Q: What surface does the binder cover? The target is a DUF2007 domain-containing protein from an Armatimonadota bacterium, and the binder is an antibody Fv.

Target: MDMRWYILGERERQRIGQFVAVAAAYDDMTATLVRDHLLQNGIDAAFPPVFTLYWSKPTRIWVHADDEAEALRLLEELRARWVSN

Starting design: VH: DVQLQESGPSLVKPSQTLSLTCSVTGDSIKYESRSWIRKFPGNRLEYMGFVLFKRLKLYNPSLKSRISITRDTSKNQYYLDLNSVTTEDTATYYCANGPLEYWGQGTLVTVSA VL: DIVLTQSPATLSVTPGNSVSLSCRASQSVDDELHWYQQKSHESPRLLIKYVSQRASGIPSRFSGSGSGTDFTLSINSVETEDFGMYFCQQSDLFLATFGGGTKLEIK

Structure prediction before any mutation:
Amino acid sequence: MDMRWYILGERERQRIGQFVAVAAAYDDMTATLVRDHLLQNGIDAAFPPVFTLYWSKPTRIWVHADDEAEALRLLEELRARWVSN
Amino acid sequence: DVQLQESGPSLVKPSQTLSLTCSVTGDSIKYESRSWIRKFPGNRLEYMGFVLFKRLKLYNPSLKSRISITRDTSKNQYYLDLNSVTTEDTATYYCANGPLEYWGQGTLVTVSA
Amino acid sequence: DIVLTQSPATLSVTPGNSVSLSCRASQSVDDELHWYQQKSHESPRLLIKYVSQRASGIPSRFSGSGSGTDFTLSINSVETEDFGMYFCQQSDLFLATFGGGTKLEIK
């Protein structure tokens, strides 16, 4: 499977203000799909605006810290569906 | 055709709250971060902060206790409130989209007694 | 905190000549470096995104280069409409920062 995103491990979940990074994606389309999965399930999610390919640095997807646990659960669910396809 | 337009008073007295509106046409503010930037006399630009959702906001630490950025998606507008202004807050204020690609025309706000 | 240092502060050039403007970051910003032009009485205009990619409608005389901490905006054969302020900007995180600017003026 050609996965272009991943769930951030505990040590990788950077915090800025009340934001926590929960996932990373290697391109804009994939970041949008991951963010939209969270949005569709009621979790406000954002990533910094990007215009180009990111072959050396993935884009992080951020949620409010209060939503961290549920976001991670939803991301695990998405990952399971992505791998089985 | 994305357009952003700042509106609000051009003169504010010290200690008052500076309040500005950014009206956006040609694009929805619902799912994109929306920013405020200001330019001081002498051409220094300062990023003030952004709003996306109710809880996803981030402000320049130098302004954190005085700044509030809010939005009304039904009007496709977002707002800047800067409390307790001084003459040091005299600047041209701009609204811009998340990537800072589309900017409003800018509005000069003078803080003077 | 990332500091962007632009040099020179002022650059005088005769139209038709080429120039290079420098932006140096206090730490690596990878490729998250963008360039803006601001003419008198106008809003900032995005010129170059991600170091080297011209924004829509930007003439080919503008180009960008660099990586990490050292970045350059080049203007080949400066035209009279190019005079004004030039800013670099990084956006590695949500809070953008700007350089202090370079004023490009007629010699």

A: It covers strand residues F19, W62 and H64, the loop from D44 to F51, and nearby I16, L39, D66 and D67. Numbering is sequential along each chain; binder residues carry VH or VL, and the rest are the target's. All structures and binding effects here are computed, not measured.

Q: Is the variant with VH F50->P and VL K49->R, D92->S and F94->H predicted to bind better?

A: No, predicted worse, with no reliable pose. Originally VH F50 rests on F19, VL F94 on F19, P48 and W62, and VL K49 on F51; VL D92 has no steady partner. Losing both phenylalanines may matter, but the mutations cannot be separated.

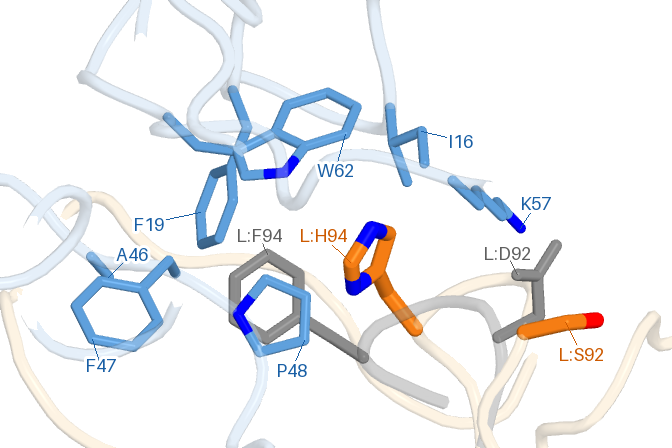
VL F94->H and D92->S overlaid on the starting pose near F19, P48 and W62, with old side chains gray, new ones orange and target residues blue. In every panel, a dashed line is a polar contact in that particular model; the text goes by what most predictions agree on, which may be fewer bonds.

Q: Give me a call on VH E101->R: keep, cut, or indifferent?

A: Indifferent; predicted binding is flat. Either side chain lies against F51, suggesting that charge matters little here. VL Y50 gains a hydrogen bond to the T52 backbone, but the working design stays unchanged.

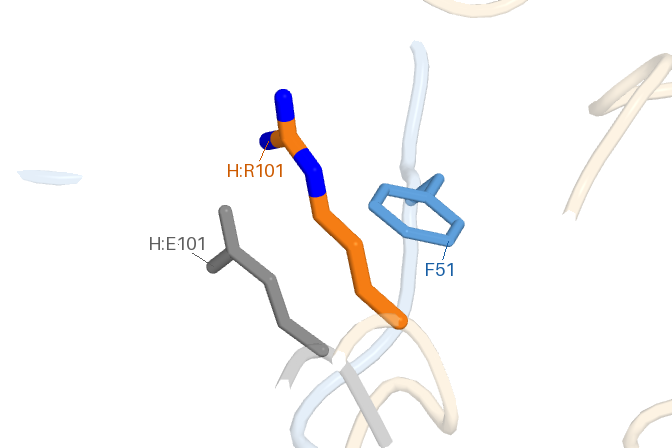
VH E101->R beside F51.

Q: How do VH R55->G and VL D92->V affect complex formation?

A: It is predicted to be disfavoured, and the pose becomes uncertain. VH R55, in CDR-H2, hydrogen-bonds to H64 and forms salt bridges with D66 and D67, which glycine cannot do. That seems the likelier cause, since VL D92 has no stable contact.

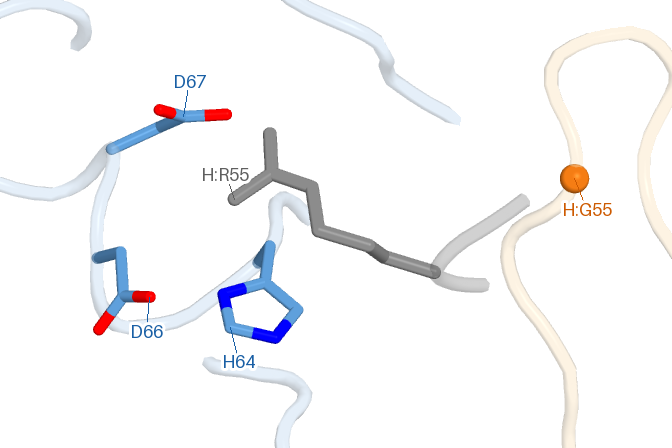
VH R55->G overlaid on the earlier pose near H64, D66 and D67.

Q: Rate VH R55->N and L56->N with VL Y50->W and Q53->S.

A: Harmful, the prediction says, with no dependable placement. The arginine's charge goes, as does the leucine packed against F19, D44, A45 and H64. VL Y50 originally meets F51, while VL Q53 grazes T52. No single mutation can be blamed.

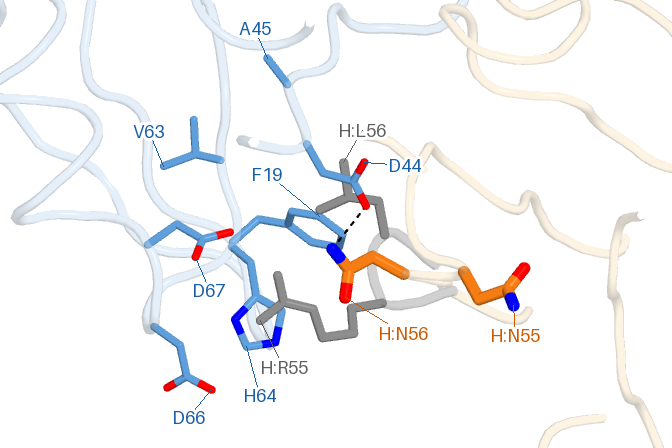
VH R55->N and L56->N with F19, D44, H64, D66 and D67.

Q: What is expected from VH F53->Y, K57->P and P99->G with VL L95->P?

A: Predicted binding is greatly impaired, and no clear pose emerges. In the working design, VH F53 covers L39 and D44, VH P99 meets P49 and F51, VH K57 brushes F19, and VL L95 lacks a steady contact. Adding and removing prolines could reshape the loops.

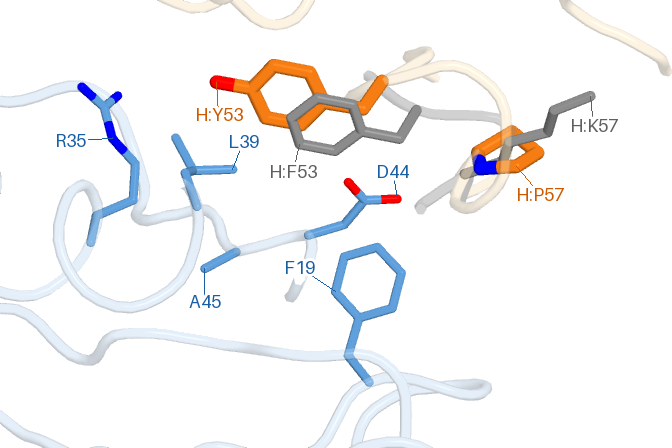
VH F53->Y and K57->P overlaid on the earlier pose near F19, L39 and D44.

Q: Is VH F53->S alone predicted to be the better binder?

A: No, predicted comparable, and it is not adopted. Serine trades packing on L39 and D44 for a hydrogen bond to D44, which may compensate. Elsewhere, the VH Y31 backbone bonds to R35, and VL Y50 leaves F51 for the T52 backbone.

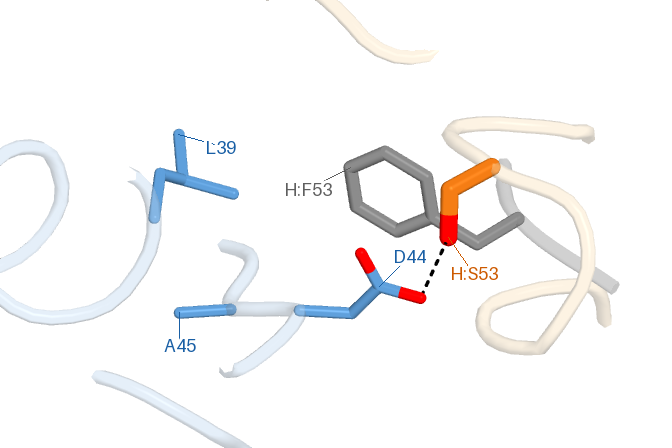
VH F53->S near L39, D44 and A45.

Q: Keep or cut VH L56->Y with VL F94->S?

A: Cut; predicted binding worsens, and the model cannot place the binder firmly. Both original residues pack on F19. Tyrosine may crowd the leucine's space, while serine may leave P48 and W62 uncovered.

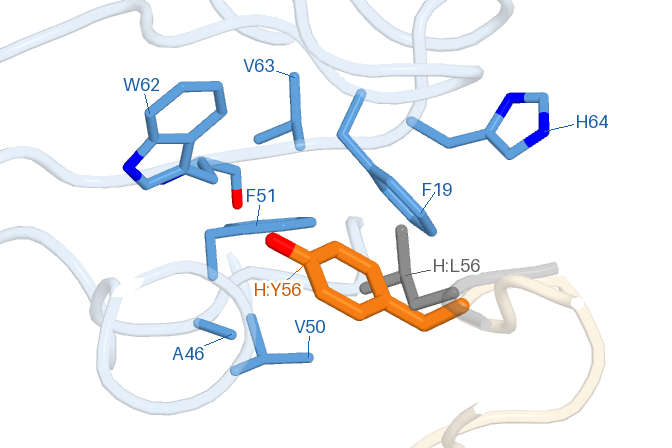
VH L56->Y with F19, W62 and H64.

Q: Predict the effect of VH F50->Q on complex formation.

A: It is predicted to be disfavoured, without a settled pose. This mutation alone removes a ring lying against F19. Neither glutamine nor the earlier proline is aromatic, so the position probably needs that broad nonpolar face.

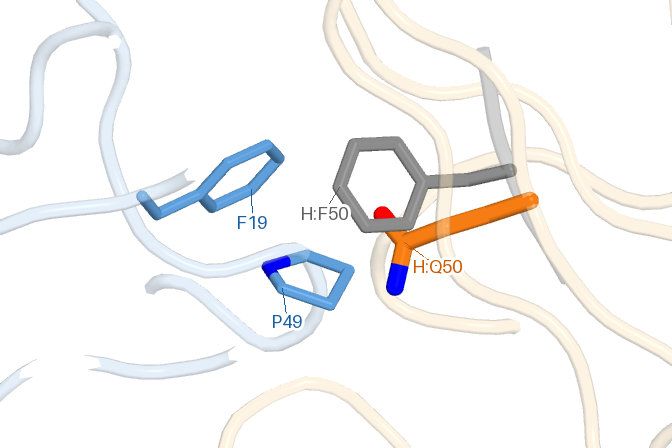
VH F50->Q near F19 and P49.

Q: How does VH R55->W rate?

A: Very harmful in the prediction, leaving no trustworthy pose. Tryptophan could pack on H64, but cannot form salt bridges with D66 and D67. Glycine and asparagine also lack positive charge, so charge is plausibly what this position needs.

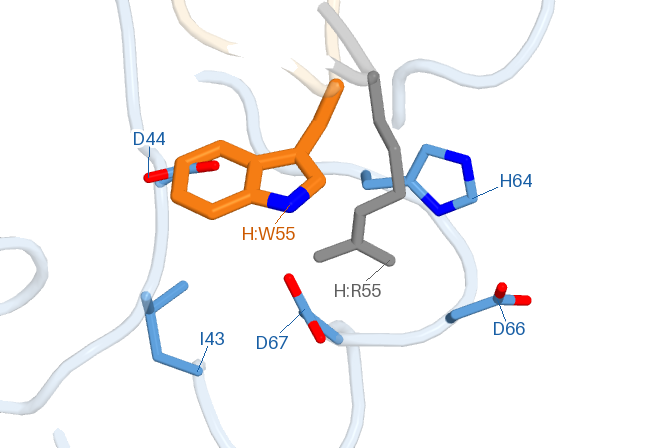
VH R55->W overlaid on the earlier pose near H64, D66 and D67.

Q: Report the expected outcome of VL K49->R alone.

A: Likely comparable to the working design, so lysine stays. This framework residue shifts from F51 to packing on L53 and Y54, hydrogen-bonding to the latter. Its neutrality suggests that the first step's loss involves the other mutations.

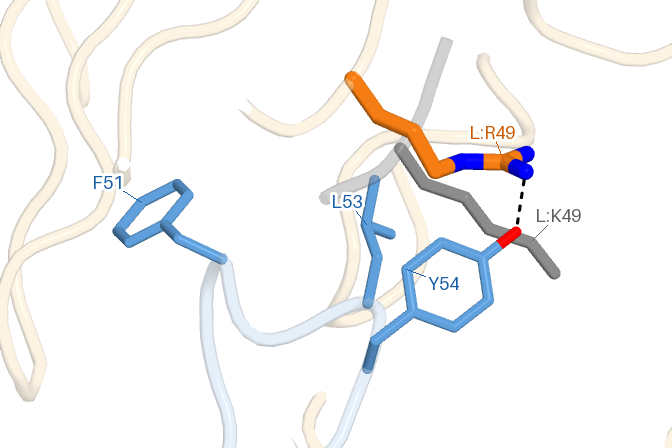
VL K49->R with F51, L53 and Y54.

Q: Is the variant with VH K57->F and P99->T and VL Y50->F and L93->N predicted to bind better?

A: Yes, predicted better, and it becomes the working design. VL F50 extends its packing from F51 to T52 and L53. VH F57 hydrogen-bonds to Q18 through its backbone, where lysine only skimmed F19. VH T99 keeps F51 but loses P49, which VH S33 and F50 pick up. VL N93 gives up W62 and scarcely reaches I16. Broader loop coverage may help, but no mutation earns individual credit.

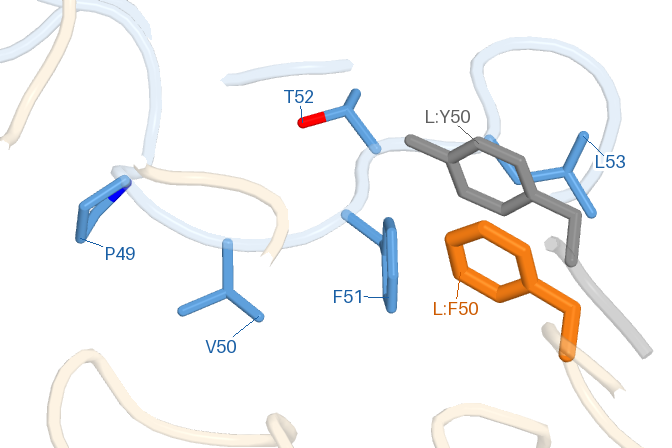
VL Y50->F beside F51, T52 and L53.

Q: Your call on VH L56->N, L58->I and G98->A with VL S91->Y?

A: Cut; predicted binding worsens sharply, with no convincing pose. VH L56 again loses its nonpolar side chain against F19 and H64. VH L58 only grazes the stretch from I16 to F19. VH G98 and VL S91 sit by V50, where larger residues might clash.

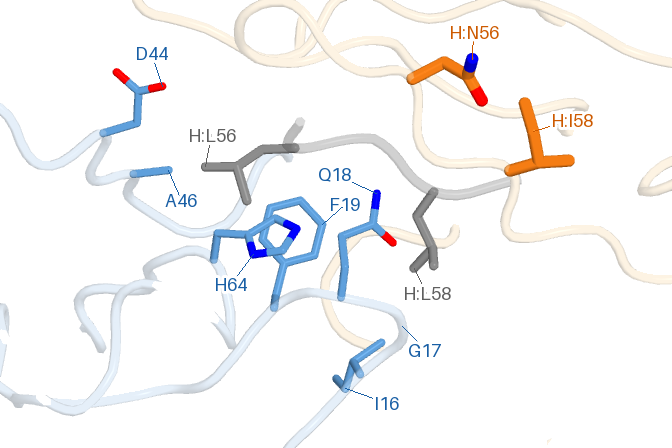
VH L56->N and L58->I overlaid on the earlier pose near I16, F19 and H64.

Q: What do VH L58->F and VL F50->Y do to complex formation?

A: It is predicted to be favoured, so both carry forward. The restored tyrosine keeps the packing on F51, T52 and L53 and adds a hydrogen bond to the F51 backbone. VL N93 now bonds to Q14 and packs on I16, though VH S33 and VL S91 lose contacts. VH F58 exchanges glancing contacts for no steady ones, leaving its role unclear.

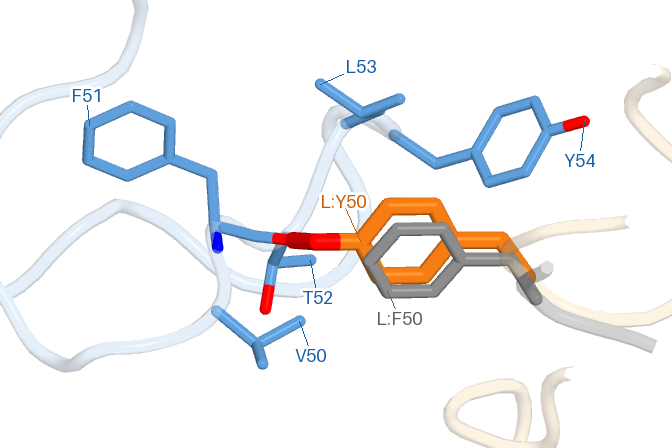
VL F50->Y alongside F51, T52 and L53.

Q: Rate VH L52->V.

A: Strongly beneficial in the prediction, and it joins the working design. Valine packs on A46 just as leucine does, but its neighbours gain: the VH Y31 backbone hydrogen-bonds to R35, VH E32 forms a salt bridge with R35, and VH F53 reaches A45. The shorter side chain may let CDR-H1 and CDR-H2 settle closer.

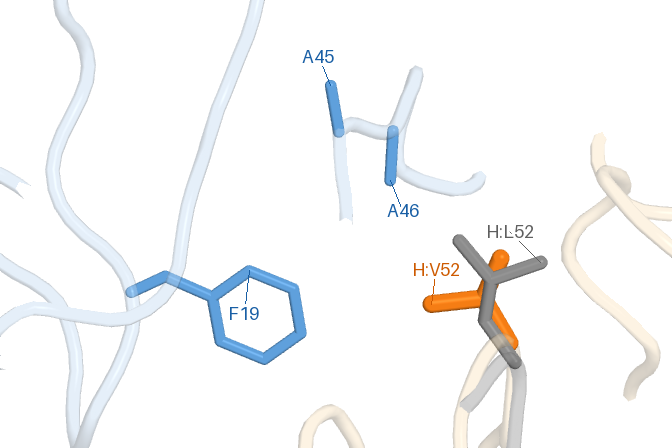
VH L52->V near F19, A45 and A46.

Q: What is the expected outcome of VH E32->Q and S33->W with VL E32->D and F94->L?

A: Predicted binding is heavily impaired, so none is kept. VH Q32 loses the R35 salt bridge, and VL L94 loses P48 while retaining I16, F19 and W62. VL D32 preserves the salt bridge to K57. VH W33 spreads from P49 back to A46 and bonds to the F47 backbone, but VH F50 loses P49 and VL N93 loses Q14. These losses may outweigh the added packing.

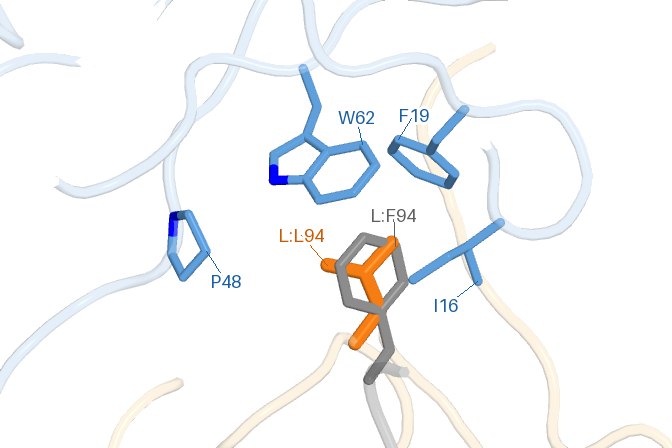
VL F94->L with I16, F19, P48 and W62.

Q: Which design comes out best overall?

A: The one carrying VH L52->V, K57->F, L58->F and P99->T with VL L93->N. It is predicted to bind far better than the start, with a confidently modelled interface.

Final design: VH: DVQLQESGPSLVKPSQTLSLTCSVTGDSIKYESRSWIRKFPGNRLEYMGFVVFKRLFFYNPSLKSRISITRDTSKNQYYLDLNSVTTEDTATYYCANGTLEYWGQGTLVTVSA VL: DIVLTQSPATLSVTPGNSVSLSCRASQSVDDELHWYQQKSHESPRLLIKYVSQRASGIPSRFSGSGSGTDFTLSINSVETEDFGMYFCQQSDNFLATFGGGTKLEIK

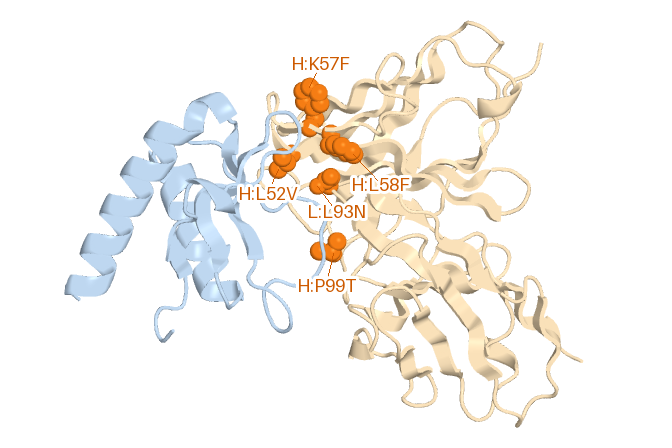
The final complex, with the target pale blue, the binder pale orange and side chains differing from the start as orange spheres.

Q: What does this target want from a binder?

A: The predictions favour nonpolar cover around F19: phenylalanine at VH 50 and, on evidence from combined mutations, leucine at VH 56 and phenylalanine at VL 94. They favour arginine at VH 55, facing H64 and D67, and compact valine at VH 52, against A46.

Around that core, the best model pairs VH E32 with R35, VL D30 and E32 with K57, VL N93 with Q14, and VL Y50 with F51 and T52. VH 53 tolerates serine, and VH 101 and VL 49 tolerate arginine, without predicted gain. The predictions argue against removing the charge at VH 55, putting polar residues against F19, or accepting extra bulk while giving up established contacts.